# Fitting a helical minibinder to LpoB

A proline in the N-terminal loop of the target sat against a cluster of binder side chains, most of them aromatic. The target was penicillin-binding protein activator LpoB from Enterobacterales, and the binder was a 73-residue helical miniprotein. Every structure here was predicted, and every effect on binding was computed from those models rather than measured.

Target sequence: MPPLPKMRVFNWAASIEPLVDNMLNVNNVVAGSVLLLDSVKNSTNGQLQSAKATEALHQKLASNKKFVLISANQLAAAKKKLGLSENDSLGSRTKAIGLARSAGAQYVLYSDIKGNVKAPTIDIQLMLVETGEILWSGEGVIGH

Starting binder: ESEAEKVWKFYQRHLEYYPGDVKARRTVLELGRAMVESELSAASVLSKEDLRTYKYALREILRELREVAREEA

Co-folded model of the target and the binder:
């Protein structure tokens, strides 16, 4: 008999906070710059609360005022302008850059949860839309 | 395939393992409900497709939970 699934609860806010704090100290970003926050990807072998992870990033970034975040409505409008459906997500760094450029963002935050769902890690990358350059990247363990 | 579809299919597949086990089915459905409700609490960061999929999944889970409750009675 296969085992029943388990509910895994992570402390997203506490886990991402030190990573985001380090990212916000990047010296070559002008305060008030426009950032597209991409939905957090789940590349683990299990099920995670990836929307809760995205929300935690959004809340931390919104509270800090260094960036102005592209809203969900602005993202939908940019997708429509490019002829993309509203259901399209950013599937790669290249697609994220292209969509961010169309939305008028100067930066994109690209995040991916990797590894085993029992002990996942999150990779976070800040990319410059103009060049595609990774300006900052960090990795952290997602705690319980 | 979207993240919401992957989540919903995960719980549907687990239900297939326990067709006659009412207690196991209830456990799987309650876990699926908790996961879907958690993701819906972050609706502002969900795409419209994911939002629609999670809302559908929640309705189906609640329907199945009512069926389980009748079987337990």
């Amino acid at each position: 008999m296969p085992p029943l699934p388990k509910m895994r609860v992570f402390n997203w806010a506490a886990s991402i906070e030190p990573l985001v704090d380090n990212m916000l100290n990047v010296n070559n970003v002008v305060a008030g710059s426009v950032l597209l926050l991409d939905s957090v990807k789940n590349s683990t072998n299990g099920q995670l609360q990836s929307a809760k992870a995205t929300e935690a990033l959004h809340q931390k970034l919104a509270s800090n005022k260094k960036f102005v975040l592209i809203s969900a409505n602005q993202l939908a409008a940019a997708k429509k302008k490019l002829g993309l459906s509203e259901n399209d997500s950013l599937g790669s760094r290249t697609k994220a850059i292209g969509l961010a450029r169309s939305a008028g963002a100067q930066y994109v935050l690209y995040s991916d949860i990797k590894g085993n769902v029992k002990a996942p890690t999150i990779d976070i990358q800040l990319m410059l839309v103009e060049t595609g350059e990774i300006l900052w990247s960090g990795e952290g363990v997602i705690g319980h | 395939e979207s993240e919401a579809e992957k989540v919903w299919k995960f719980y549907q597949r687990h239900l297939e393992y326990y067709p006659g086990d009412v207690k196991a089915r209830r456990t799987v459905l309650e876990l699926g409900r908790a996961m879907v409700e958690s993701e819906l609490s972050a609706a502002s960061v969900l795409s419209k497709e994911d939002l629609r999929t999670y809302k559908y999944a929640l309705r189906e889970i609640l329907r199945e939970l009512r069926e389980v409750a009748r079987e337990e009675a």

That proline, target Pro5, touched binder Phe10, Tyr11 and His14 on helix 1 and Leu31 on helix 2. Helix 2 continued across the target's Gln47–Gln49 loop to the helix bearing Ala51, Lys52 and Glu55. Each mutant was built from and compared with the reference, meaning the best design up to that point.

## 1. E3D

E3D was predicted to weaken binding sharply. Binder Glu3, on helix 1, had only grazed target Asn42 and Ser50, yet with the shorter aspartate the binder could not be placed reliably. Such light contacts did not explain so large an effect.

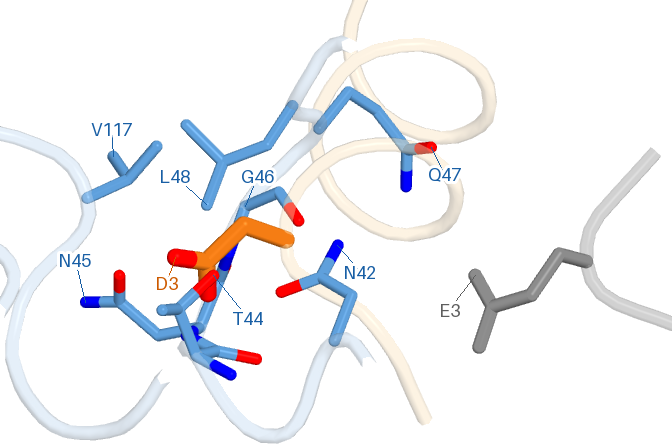
E3D overlaid on the reference pose, with the old side chain in gray, the new one in orange and target residues, including Asn42, Gln47 and Leu48, in blue. The close-ups each come from a single predicted structure, whose polar contacts are dashed; the text follows the consensus of the predictions, so the two can differ.

## 2. S38A

With S38A, predicted binding weakened greatly. Binder Ser38 on helix 2 had hydrogen-bonded to target Gln49, and the mutant had no dependable docking position. Alanine lacks the hydroxyl, so that bond may have helped hold the helix in register.

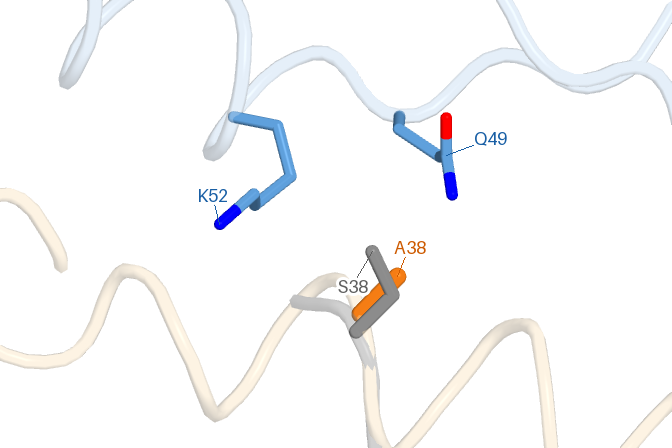
S38A overlaid on the reference pose, beside target Gln49 and Lys52.

## 3. M35F

M35F was predicted to strengthen binding and became the reference. Binder Phe35 on helix 2 lay against target Gln47, Leu48 and Gln49, as methionine had, while binder Glu3 gained a hydrogen bond to target Asn42. A flat, rigid ring probably covered this loop better than a flexible chain did.

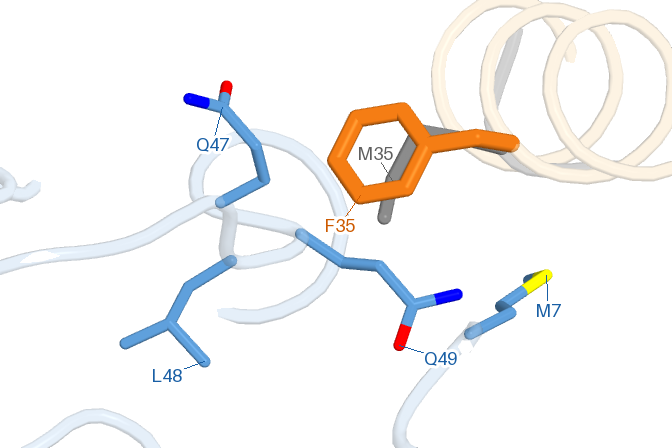
M35F with target Met7, Gln47, Leu48 and Gln49.

## 4. F10Y

The F10Y swap weakened binding in the prediction. On binder helix 1, either ring rested against target Pro5 and Gln47, so the contacts offered no clear cause. The added hydroxyl found no hydrogen-bond partner on the target.

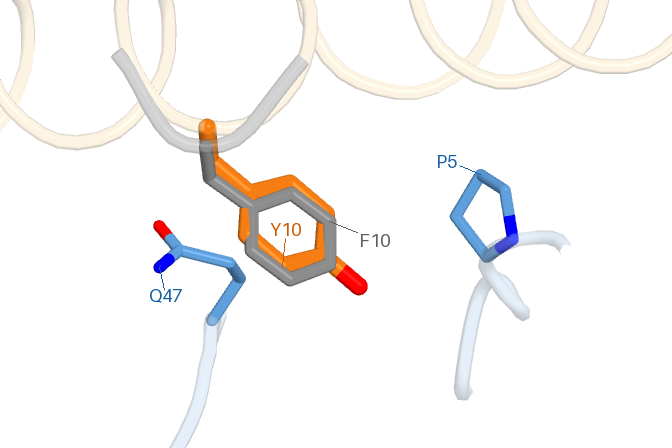
F10Y with target Pro5 and Gln47.

## 5. F35L

F35L was expected to weaken binding considerably. Leucine kept target Gln47 and Gln49 but no longer reached Leu48, and binder Glu39 lost a hydrogen bond to the target's Lys52 backbone. Methionine and phenylalanine had both spanned the loop, which suggested that reach mattered as well as hydrophobicity.

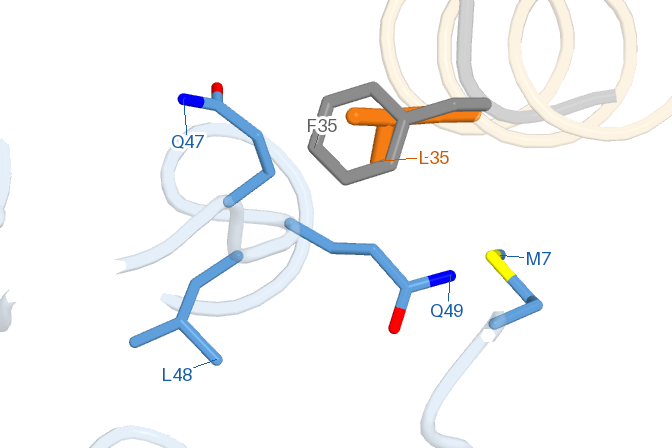
F35L beside target Met7 and the Gln47–Gln49 loop.

## 6. V28I

Predicted binding strengthened with V28I, and the swap was carried forward. Binder Val28 on helix 2 had touched only target Pro5, whereas isoleucine also met Leu4. The extra carbon plausibly extended the nonpolar contact along the target's N-terminal loop.

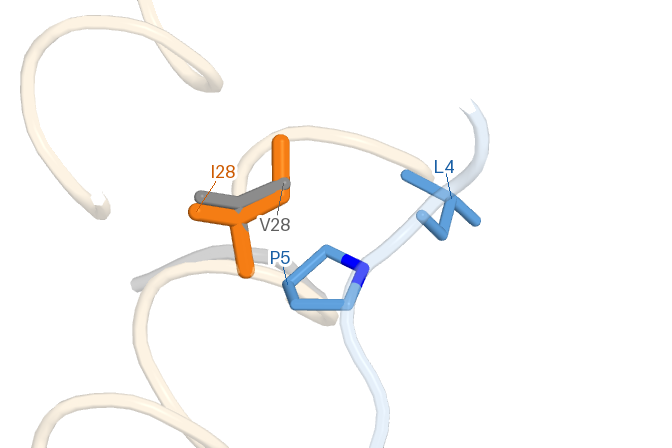
V28I with target Leu4 and Pro5.

## 7. E3Q+T27I

Together, E3Q+T27I were predicted to weaken binding. Binder Gln3 gave up glutamate's hydrogen bond to target Asn42 and merely brushed Asn42, Leu48 and Ser50. On helix 2, Ile27 settled against target Leu4, which threonine had only skimmed. The lost bond may have outweighed the added packing, but neither swap was tested alone.

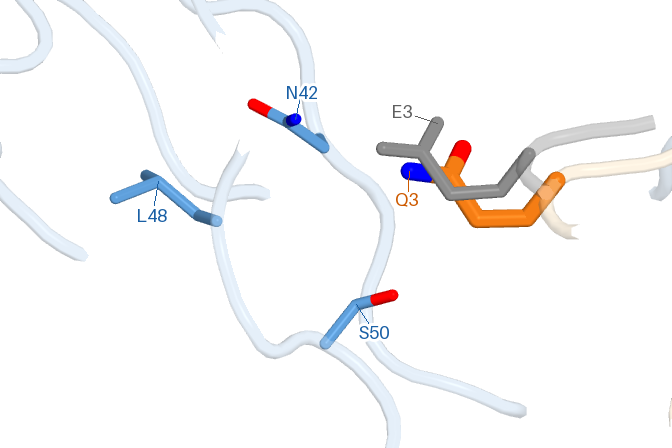
E3Q with target Asn42, Leu48 and Ser50.

## 8. F10Y

F10Y, now in the reference carrying Ile28, was predicted to weaken binding severely. Binder Phe10 had contacted target Pro5 and Gln47, but the tyrosine mutant gave no trustworthy complex from which to read a cause.

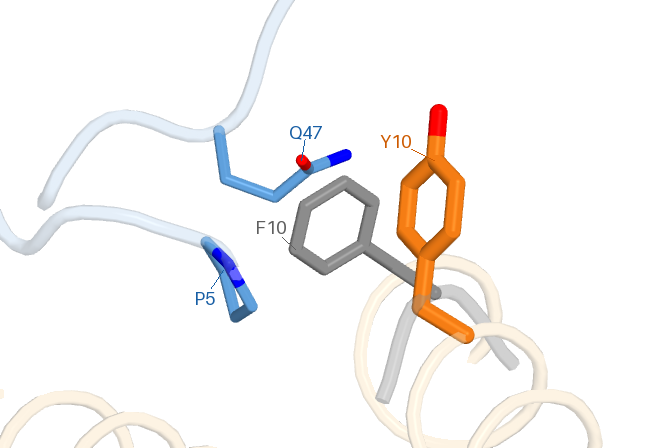
F10Y overlaid on the reference pose, near target Pro5 and Gln47.

## 9. F10Y+L31D

F10Y+L31D strengthened predicted binding, and both swaps entered the reference. Binder Tyr10 kept the contacts with target Pro5 and Gln47. Where Leu31 had touched only Pro5, Asp31 also met target Lys6 and Met7 and hydrogen-bonded to the Met7 backbone. Binder Phe35 picked up Met7 too, while Glu3 lost its packing against target Asn42.

Since F10Y alone had fared badly in the same background, the rescue came from L31D. A carboxylate can accept a bond from an exposed backbone NH, and the nearby Lys6 probably favored its charge. Whether tyrosine helped once Asp31 was present remained untested.

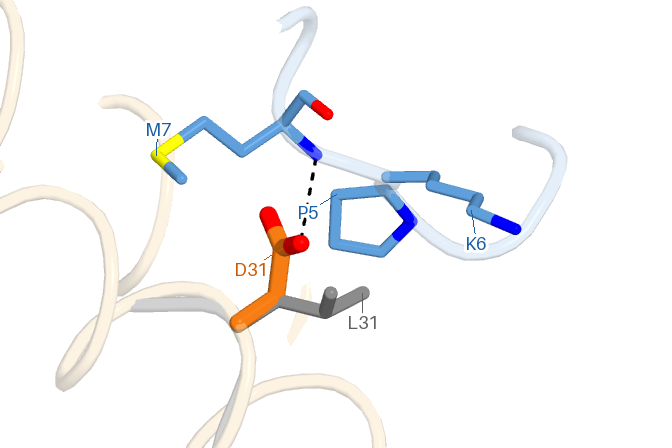
L31D with target Pro5, Lys6 and Met7.

## 10. P19R+D31N

Binding was predicted to weaken with P19R+D31N. Binder position 19, in a loop, made no lasting target contact as either proline or arginine. Asn31 stayed against target Pro5 and Lys6 but lost Met7 and its backbone bond, and binder Phe35 lost Met7 as well. New contacts from binder Ser2 and Glu49 to target Asn87 did not make up the difference. D31N looked the likelier cause, though this pair could not establish that.

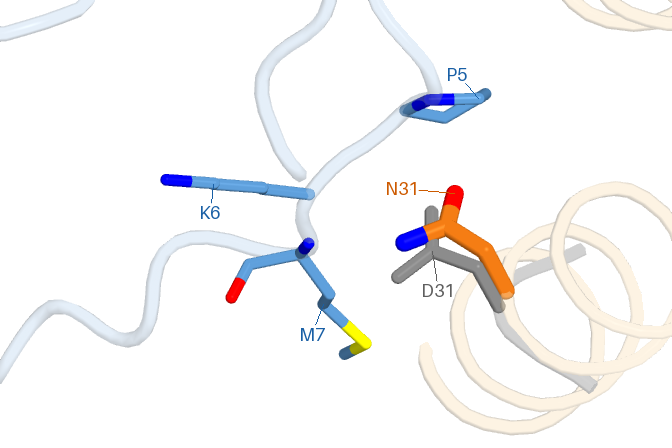
D31N, from P19R+D31N, with target Pro5, Lys6 and Met7.

## 11. F35Y

F35Y weakened modelled binding markedly. Binder Tyr35 retained all of phenylalanine's neighbors and added hydrogen bonds to the backbone of target Leu48 and Gln49, and binder Lys48 gained contact with target Glu86. However, binder Glu39 lost its bond to the target's Ser50 backbone, and Ala42 came away from target Lys52. Accommodating the hydroxyl may have nudged helix 2, gaining local bonds at the expense of the fit farther along.

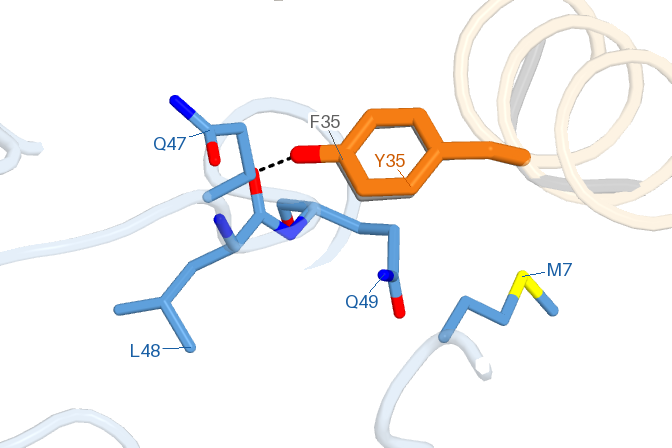
F35Y with target Met7, Gln47, Leu48 and Gln49.

## 12. D31N

On its own, D31N was predicted to weaken binding substantially. Asparagine again kept target Pro5 and Lys6 while losing both the packing and the backbone bond at Met7; binder Glu49 gained contact with target Asn87. Because the amide is nearly the same size as the carboxylate, the result pointed to aspartate's charge and its strength as a hydrogen-bond acceptor.

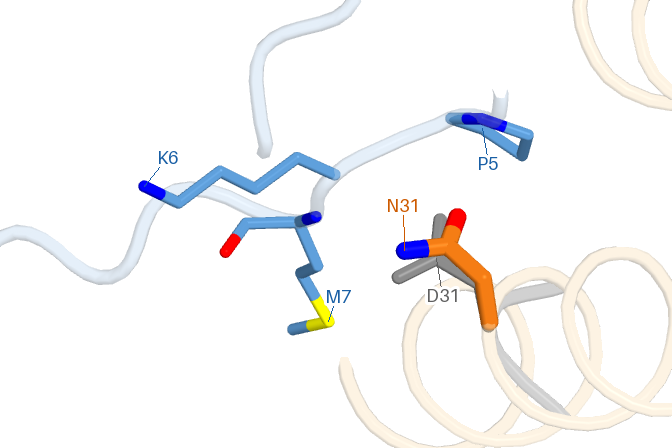
D31N beside target Pro5, Lys6 and Met7.

## 13. I28V

The reversion I28V left predicted binding essentially unchanged, and the reference kept Ile28. Valine held on to target Pro5 but let go of Leu4. That contact seemed to matter less than before, perhaps because binder Asp31 now secured the same loop.

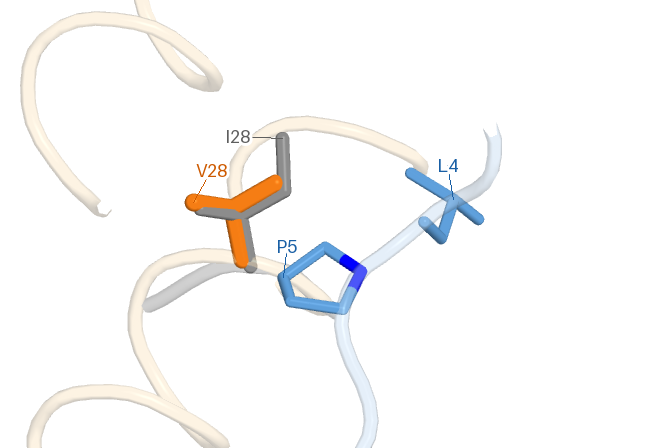
I28V with target Leu4 and Pro5.

## 14. A42W

A42W was predicted to weaken binding by a wide margin. Binder Ala42 on helix 2 had nestled against target Ala51, Lys52 and Glu55, whereas tryptophan touched only Glu55. Binder Ser41 lost its hydrogen bond to target Lys52, Ala34 lost target Met7, and Val45 lost target Glu55. New contacts appeared, including a bond from the Val45 backbone to target Ser39, suggesting that the bulky indole had displaced a closely seated helix.

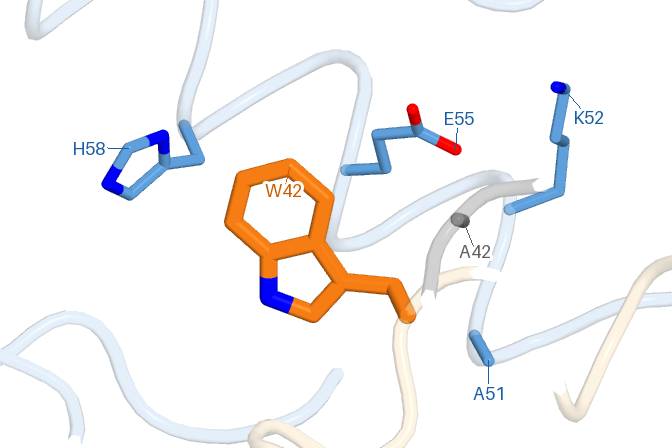
A42W with target Ala51, Lys52, Glu55 and His58.

## 15. Y11M

With Y11M, computed binding weakened steeply. Binder Tyr11 on helix 1 had lain against target Pro5, but methionine made no persistent target contact, and neighboring Tyr10 lost Pro5 too. Aromatic faces stack well on proline rings, and this one probably helped organize the surrounding cluster.

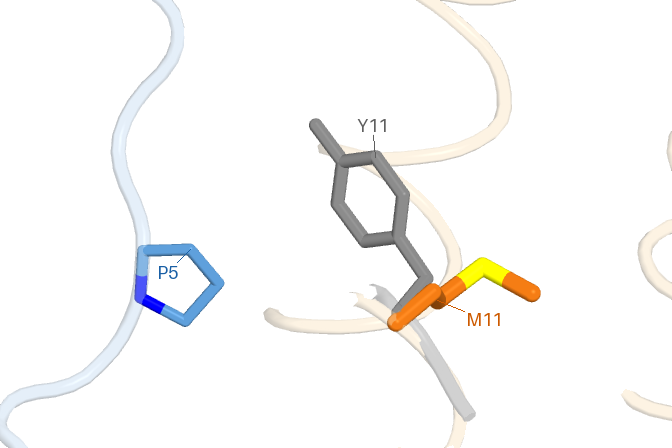
Y11M with target Pro5.

## 16. E39P

E39P was expected to weaken binding drastically. Binder Glu39 had touched target Gln49 and Ala51 and hydrogen-bonded to the backbone of Ser50, Ala51 and Lys52, apparently capping the start of that helix. The proline mutant could not be docked with any certainty. Proline cannot supply such a cap, and it may also have distorted binder helix 2.

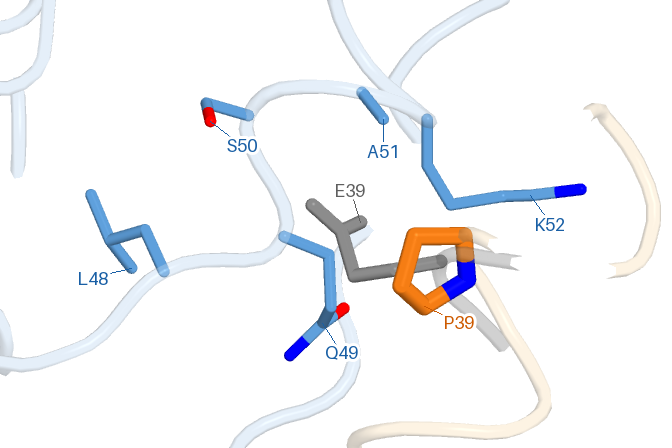
E39P overlaid on the reference pose, beside target Leu48 through Lys52.

## The final design and what LpoB wants

The best design was mutant 9, which carried F10Y+V28I+L31D+M35F and was predicted to bind far more strongly than the starting binder.

Final binder: ESEAEKVWKYYQRHLEYYPGDVKARRTILEDGRAFVESELSAASVLSKEDLRTYKYALREILRELREVAREEA

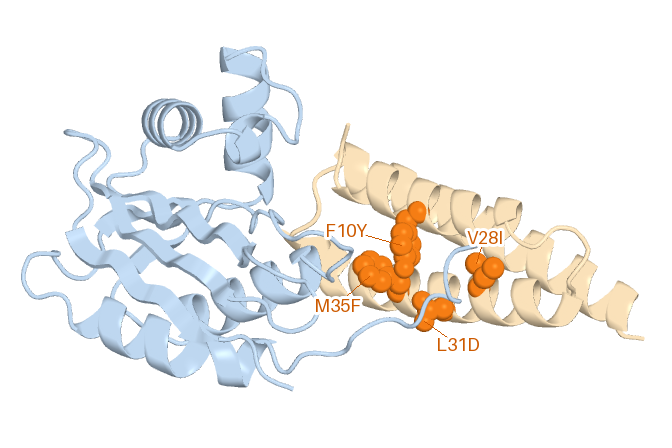
The final complex, with the target in pale blue, the binder in pale orange and the side chains changed by F10Y+V28I+L31D+M35F as orange spheres.

At the target's N-terminal loop, the predictions favored aromatic rings around Pro5, notably binder Tyr11, and an aspartate at binder position 31 to meet the backbone of target Met7 beside Lys6. Isoleucine at binder position 28 helped early, though valine later served about as well. Tyrosine at position 10 was favored only in company with Asp31.

Along the rest of binder helix 2, the models preferred phenylalanine at 35 to span target Gln47–Gln49, serine at 38, glutamate at 39 to cap the target helix, and a small residue at 42. On helix 1, they preferred to keep Glu3 near target Asn42.

The predictions argued against a neutral amide at binder position 31, a shorter or hydroxyl-bearing side chain at 35, proline at 39, bulk at 42 and loss of the ring at 11. Added hydrogen bonds brought no predicted benefit when they came with a poorer fit elsewhere on the interface.